Comparing minibinder variants against a bacterial HNH nuclease domain-containing protein

The target is a bacterial HNH nuclease domain-containing protein, or possibly one domain of it: MQLETWIDYREENWEEGYKIGLSNYGQVRSYNKNPKGNIIKGGHINGYITVNIKLAGGKRRNFYLHKLLAKAFLKAGENEKAVLHLNHDKTDNRITNLKWATHKERYAHQKTSPLDIKRRTSGERHYTKLSYAEAKVLKKKLLDPNRRTRLKVLAKQFGVSEMQLHRIKTGENWGDLQV

The starting design is a 94-residue minibinder: MSDEEREERRAKLEALAAALNGDAPSAEELGRVLDRVKARLAARGLDPESVDEAALLDVLQYALLEYRDAGSDEERRADLEEWEEIMEAEARGE

Folding the sequences together gives this model.
Amino acid sequence: MQLETWIDYREENWEEGYKIGLSNYGQVRSYNKNPKGNIIKGGHINGYITVNIKLAGGKRRNFYLHKLLAKAFLKAGENEKAVLHLNHDKTDNRITNLKWATHKERYAHQKTSPLDIKRRTSGERHYTKLSYAEAKVLKKKLLDPNRRTRLKVLAKQFGVSEMQLHRIKTGENWGDLQV
Amino acid sequence: MSDEEREERRAKLEALAAALNGDAPSAEELGRVLDRVKARLAARGLDPESVDEAALLDVLQYALLEYRDAGSDEERRADLEEWEEIMEAEARGE
Repeated sequence: MQLETWIDYREENWEEGYKIGLSNYGQVRSYNKNPKGNIIKGGHINGYITVNIKLAGGKRRNFYLHKLLAKAFLKAGENEKAVLHLNHDKTDNRITNLKWATHKERYAHQKTSPLDIKRRTSGERHYTKLSYAEAKVLKKKLLDPNRRTRLKVLAKQFGVSEMQLHRIKTGENWGDLQV
Repeated sequence: MSDEEREERRAKLEALAAALNGDAPSAEELGRVLDRVKARLAARGLDPESVDEAALLDVLQYALLEYRDAGSDEERRADLEEWEEIMEAEARGE
């Protein structure tokens, strides 16, 4: 277990003289009324914790806490512009859980999350207009040797093109879908 | 694409942009990102009508996490182009 350490942090475009304290355990403190600092909770955007900061021009802006922490505590490698949470918990901002990554690496990491895996295996989308359930019904009809419905009618009924029907029939799309 | 579908896309893109307090690309710019991805997929033989824009919007959310922190407009544009490549690869199943 590592001791908690604190770094004072600011960016050039923040209100003059304004800084926050950041800890390696992902905590934030404000020095507005107490030189030793008061812990602040922050807000949430898209499940990520945020800190609201007043800029030099007087406007306020939300900053992602994990990004501020990574800038304060970690060194980015070449072309590493994103910060990911190793355990997929967007609120776990311990430095040991944060990593700089390329956009490609971050997106690949996101696909390993339990929520994303559950969504992909539940029969939901494959970046197509058809749901898994719709694709199953459609593929069953396409492979039925006794089908009487014309391909143009099927395409219209399911909101897809005849090319899409061909790709489903050949397995180019939805190939691992058993019917 | 119907007028209703186009307006729904616009509303979603405006909501995404608004979450960044005005530091995001416009909804029009984001729509062009989606259209470029679909055009490039079509050029490579993937039916653009088979592409689910809702899924591409999910990828776009990750791009926008980094958009405000890019240092220059050129860097911001380069980041979006990289995300366009990621969206294209995902649609092809790569």

The site mixes positive charges with aromatic rings. The binder's third and fourth helices rest against target Tyr48, Tyr64, His103 and Tyr107, while its acidic side chains pair with target Arg61, Lys67, Lys81, Lys111 and Arg120.

Every structure and binding verdict here comes from prediction, not measurement. Each round edits the running best, initially the starting design, and replacements carry forward only when they improve on it.

Q: Does the L46Y, A55V, E90L variant outperform the running best at binding?

A: No, it is predicted to underperform. Binder Glu90 forms salt bridges with target Lys111 and Arg120, which leucine cannot do, whereas binder Leu46 and Ala55 have little or no contact to lose. The missing charge is a plausible cause, but the variant cannot be placed reliably.

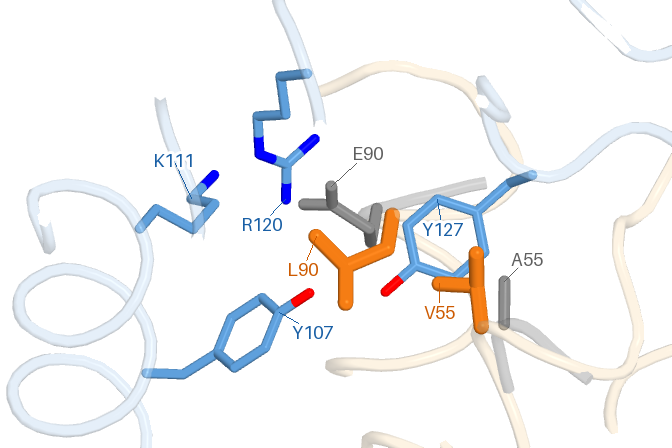
E90L and A55V on the earlier pose near target Tyr107, Lys111, Arg120 and Tyr127, with old side chains gray, new ones orange and target residues blue. The close-ups each come from a single predicted structure, whose polar contacts are dashed; the text counts only contacts that most of the models share.

Q: After W83T, does the binder attach better than before?

A: No, it is predicted to attach about as before, so tryptophan stays. In helix 4, binder Trp83 hydrogen-bonds to target His103 and leans on Tyr107; threonine makes no lasting contact. The binder shifts, and new contacts, including a salt bridge from its Glu75 to target Lys81, may compensate.

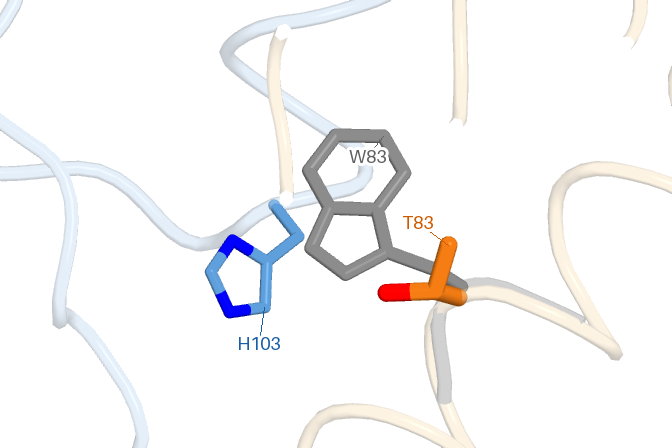
W83T near target His103, with the old binder laid onto the new pose.

Q: Is the L46F, V59L, E66Y variant worth pursuing for binding?

A: No, it is expected to bind worse. In helix 3, binder Val59 sits against target Tyr107, and binder Glu66 pairs with target Lys67; binder Leu46 has no regular partner. Tyrosine cannot keep that salt bridge, though without a dependable pose the cause remains open.

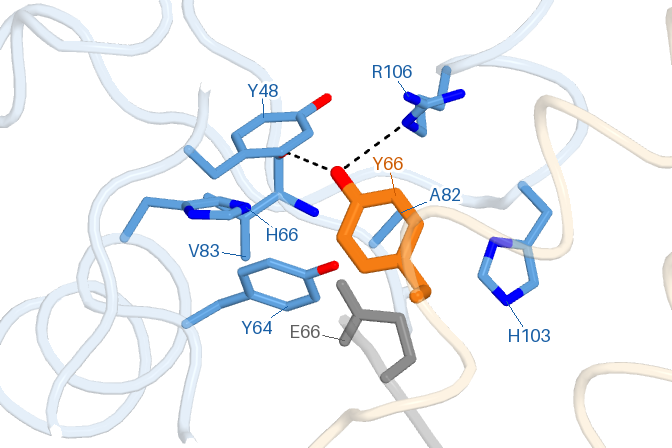
E66Y among target residues including Tyr48, Tyr64, His103 and Arg106.

Q: Does the L56A, D58S variant outperform the running best?

A: No, its predicted binding is weaker, and its placement is uncertain. In the binder's third helix, Leu56 has no consistent target contact and Asp58 only grazes target Arg119, so the contacts do not explain the loss.

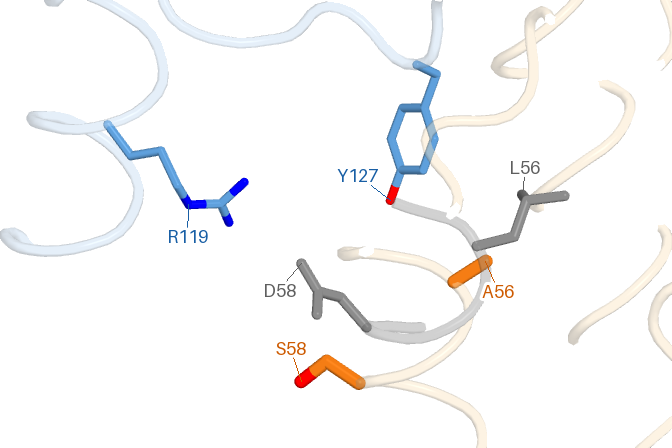
D58S and L56A on the earlier pose, with target Arg119 and Tyr127.

Q: After E49Q, L56Q and D69P, does the binder attach better?

A: No, it is modelled as attaching less well, with no trustworthy pose. Of these binder positions, only Asp69 has a substantial contact, a salt bridge to target Lys67. Proline removes that charge and a backbone hydrogen-bond donor, which could disturb the end of helix 3.

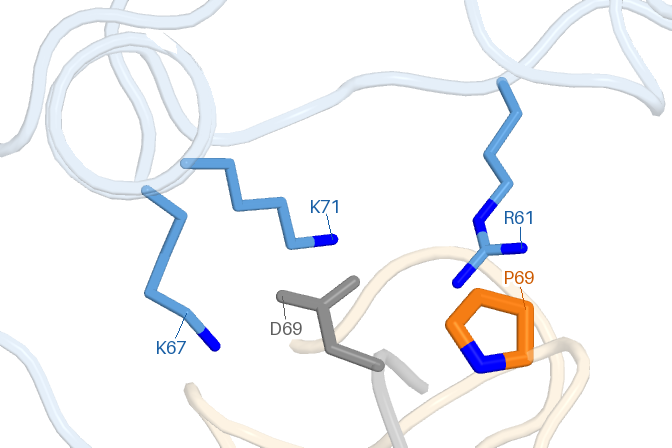
D69P on the earlier pose, with target Arg61, Lys67 and Lys71.

Q: Is the L65E variant worth pursuing for binding?

A: Yes, it is predicted to bind far better and becomes the running best. In helix 3, binder Leu65 lies against target Tyr48 and Tyr64. Glutamate instead forms salt bridges with target Lys90 and Arg106, a hydrogen bond to Tyr48, and backbone hydrogen bonds with Asn46 and Tyr64.

This spot apparently suits a carboxylate because positive charges and a tyrosine hydroxyl lie within reach. The pose also shifts, relieving a close approach of like charges between binder Arg68 and target Arg61.

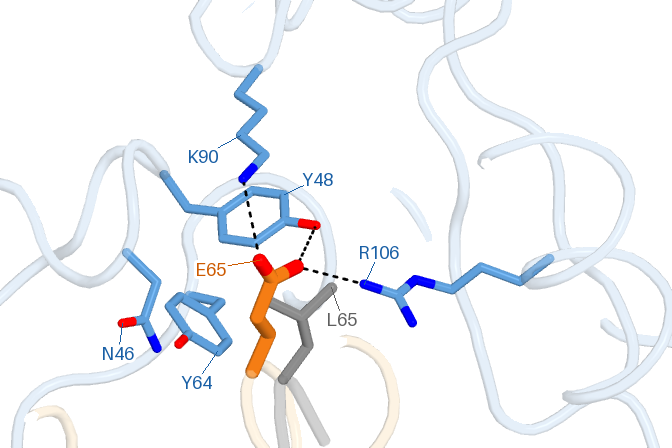
L65E with target Asn46, Tyr48, Tyr64, Lys90 and Arg106.

Q: Does the L20F, W83Y, A89E variant outperform the running best?

A: Yes, it is predicted to outperform, and all three replacements join L65E. In helix 1, binder Phe20 settles against target Asn46, which leucine only brushed. In helix 4, Tyr83 gives up tryptophan's contact with target Tyr107 but hydrogen-bonds to target His103 and Arg106. Binder Glu89 adds a salt bridge to target Lys104 where alanine had no partner. Any of these could contribute.

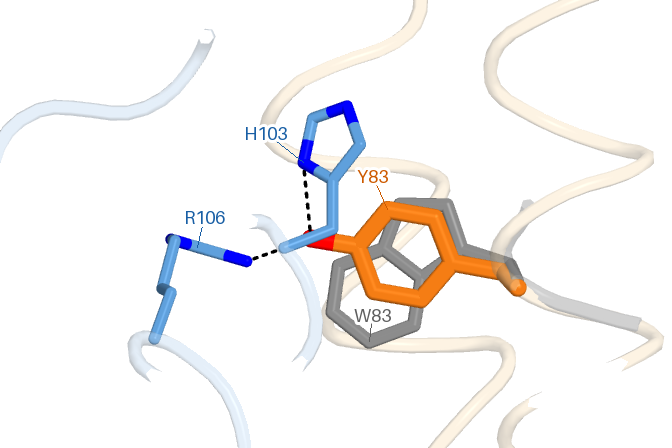
W83Y with target His103 and Arg106.

Q: After V59A, Y62H and G93E, does the binder attach better?

A: No, it is expected to attach far less well, and no reliable pose emerges. Binder Val59 and Tyr62 both press against target Tyr107, with Tyr62 also reaching target Gln110 and Asp116. Smaller side chains may leave this patch poorly covered, although an effect from replacing binder Gly93, which has no stable contact, cannot be excluded.

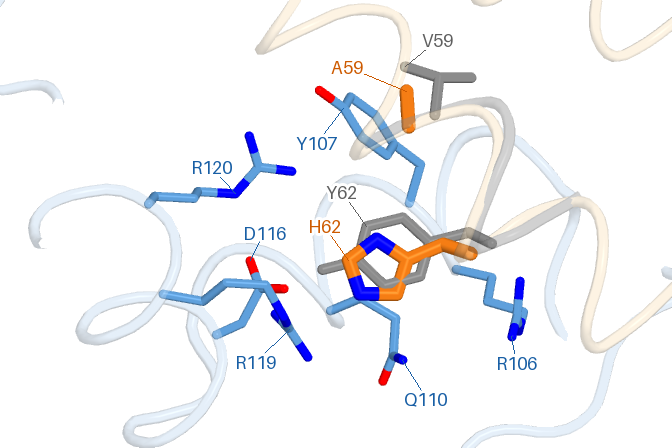
Y62H and V59A on the earlier pose, near target Arg106, Tyr107, Gln110 and Asp116.

Q: Is the V51T, D52V, D69R variant worth pursuing?

A: No, its computed binding is far worse. Binder loop positions 51 and 52 lack persistent contacts before and after. Binder Asp69, however, engages target Arg61, Tyr64 and Lys67, and arginine keeps none of these. Repulsion from the positive surface may explain the shifted pose, in which binder Glu65 also loses its hydrogen bond to target Tyr48.

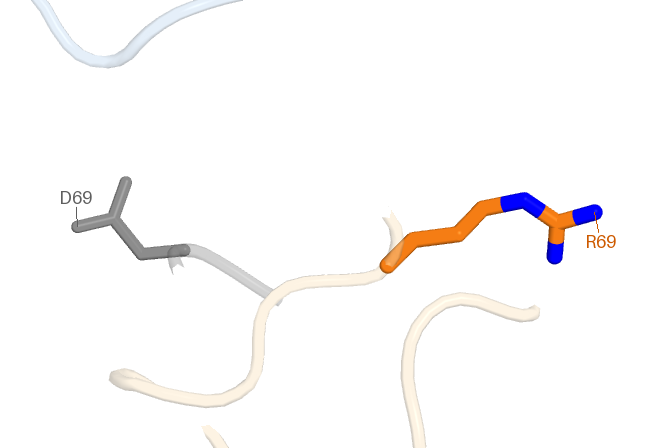
D69R, with no target residue close enough to draw.

Q: Does the V51R variant outperform the running best?

A: No, it underperforms in the prediction. The pose shifts, but neither valine nor arginine in this binder loop touches the target consistently, so direct contacts offer no explanation.

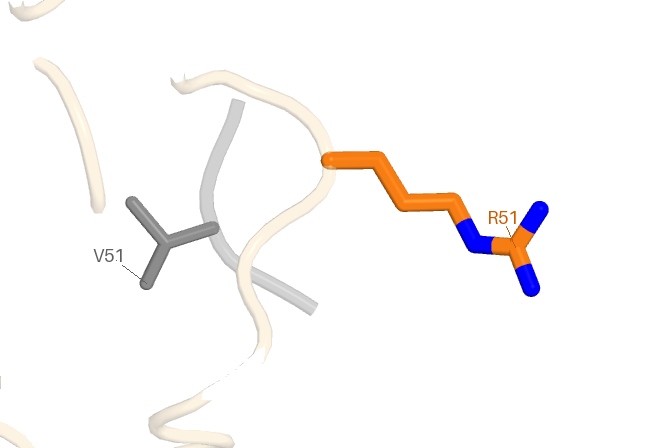
V51R, with no target residue near enough to show.

Q: After V59W, does the binder attach better than before?

A: No, it is predicted to attach far less well. Tryptophan meets target Tyr107 as valine does, but the binder moves. Its Arg68 leaves target Ile45, and its Asp69 and Ala70 lose backbone hydrogen bonds to target Arg61. The large ring probably displaces helix 3, breaking contacts several turns away.

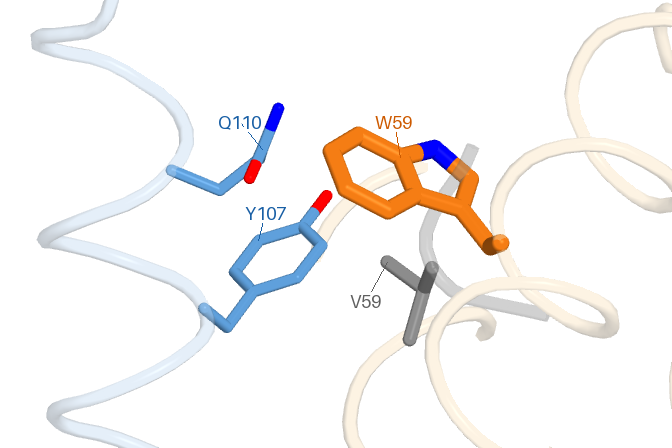
V59W with target Tyr107 and Gln110.

Q: Is the E66Y, D79W, E90L variant worth pursuing?

A: No, it is expected to bind far worse and cannot be positioned with confidence. Binder Glu66 pairs with target Lys67 and Arg106, Asp79 with target Lys81, and Glu90 with target Lys111. Neutral replacements cannot form these salt bridges, which probably matters on so positive a surface.

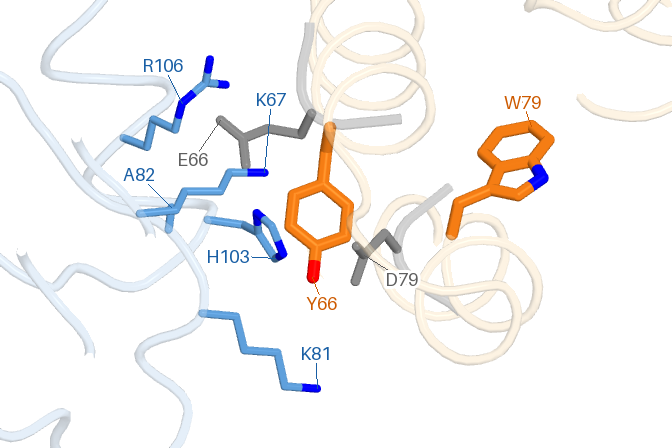
E66Y and D79W with target Lys67, Lys81, Ala82, His103 and Arg106.

Q: Does the S50A, A63V variant outperform the running best?

A: No, it is predicted to underperform by a wide margin, in a different pose. Binder position 50 has no regular contact either way, and valine loses only the faint touch of binder Ala63 on target Arg106. A branched side chain might fit poorly here in helix 3, but the contacts do not establish why.

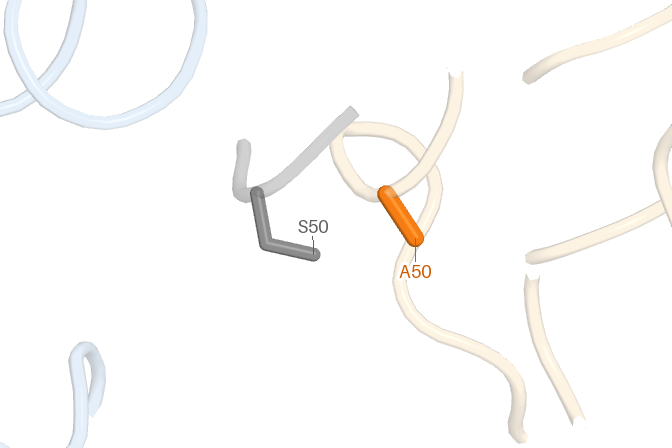
S50A, with no target residue within drawing distance.

Q: After D52V, A70G and E90F, does the binder attach better?

A: No, its modelled attachment is far weaker. Binder Phe90 still lies against target Tyr107 but loses glutamate's hydrogen bond to it and the salt bridge to target Lys111. Binder positions 69 and 70 also lose their backbone bonds to target Arg61, perhaps because glycine loosens the loop. Binder position 52 remains without a partner.

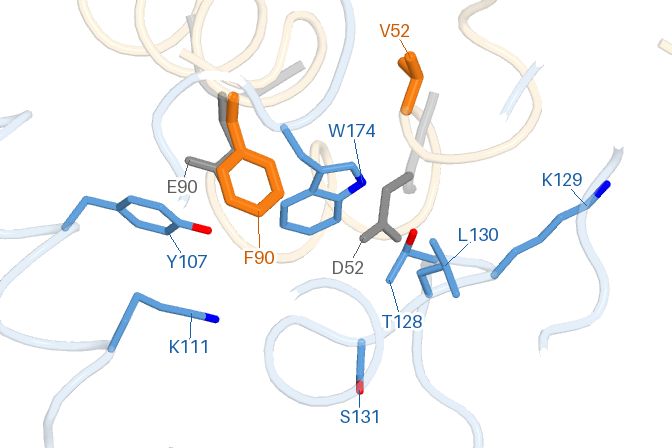
E90F and D52V with target residues including Tyr107, Lys111, Thr128 and Lys129.

Q: Is the V51H, D52K, V59Y variant worth pursuing?

A: No, it is predicted to bind far worse. The loop replacements gain no lasting contacts, and binder Tyr59 keeps valine's contact with target Tyr107. The same links to target Ile45 and Arg61 disappear as with V59W, again suggesting too much bulk at binder position 59.

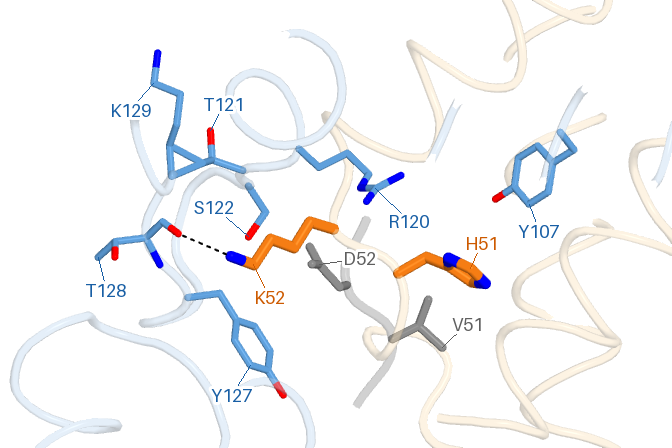
D52K and V51H with target residues including Tyr107, Arg120, Tyr127 and Lys129.

Q: Does the Y62L, E82D variant outperform the running best?

A: Yes, it is predicted to outperform and becomes the running best. Binder Leu62 gives up tyrosine's hydrogen bond to target Asp116, but keeps its contacts with target Tyr107 and Gln110 and now nestles against Arg106. The shorter binder Asp82 retains the salt bridge to target Lys81 and adds a hydrogen bond to His103.

As the pose shifts, binder Glu66 trades its bridge to target Lys67 for a hydrogen bond to target His103, while binder Asp79 and Tyr83 lose their hydrogen bonds to that histidine. The overall fit may be closer, but neither replacement can be credited alone.

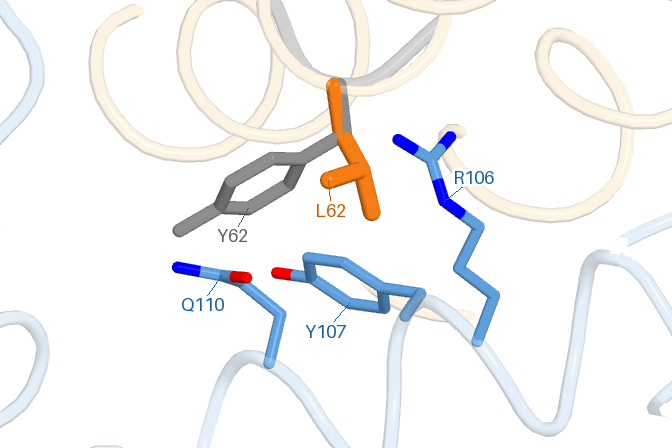
Y62L with target Arg106, Tyr107 and Gln110.

The best design overall carries L20F, Y62L, L65E, E82D, W83Y and A89E. Its modelled interface is confident, and it is predicted to bind far better than the start.

Its sequence is: MSDEEREERRAKLEALAAAFNGDAPSAEELGRVLDRVKARLAARGLDPESVDEAALLDVLQLALEEYRDAGSDEERRADLEDYEEIMEEEARGE

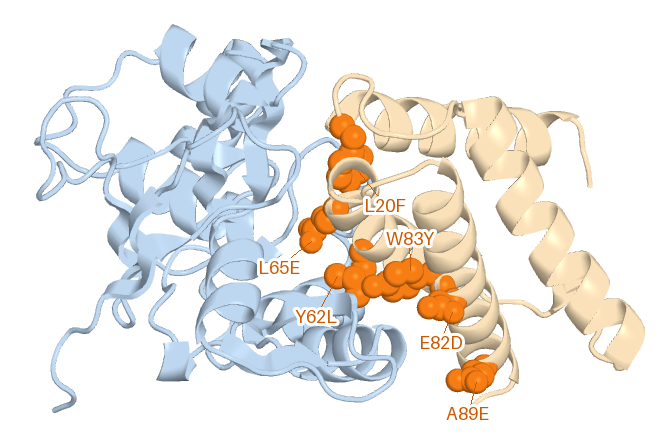
The final complex, with the target pale blue, the binder pale orange and side chains that differ from the start as orange spheres.

Against this target, the predictions favor acidic side chains along binder helices 3 and 4. The clearest case is Glu65, which reaches target Lys90, Arg106 and Tyr48. Binder Asp58, Glu66, Asp69, Asp79, Asp82, Glu89 and Glu90 extend the charge pairing, though their individual contributions are not isolated.

They also favor moderately sized hydrophobic residues at binder positions 59, 62 and 86 around target Tyr107, and a backbone at binder positions 68 to 70 that can hydrogen-bond to target Arg61. Binder Phe20 and Tyr83 fit the best design, although position 83 tolerates threonine in the starting design. The predictions argue against a large aromatic residue at binder position 59 or arginine at 51 and, less directly, against neutralizing or reversing the charges at 66, 69, 79 and 90.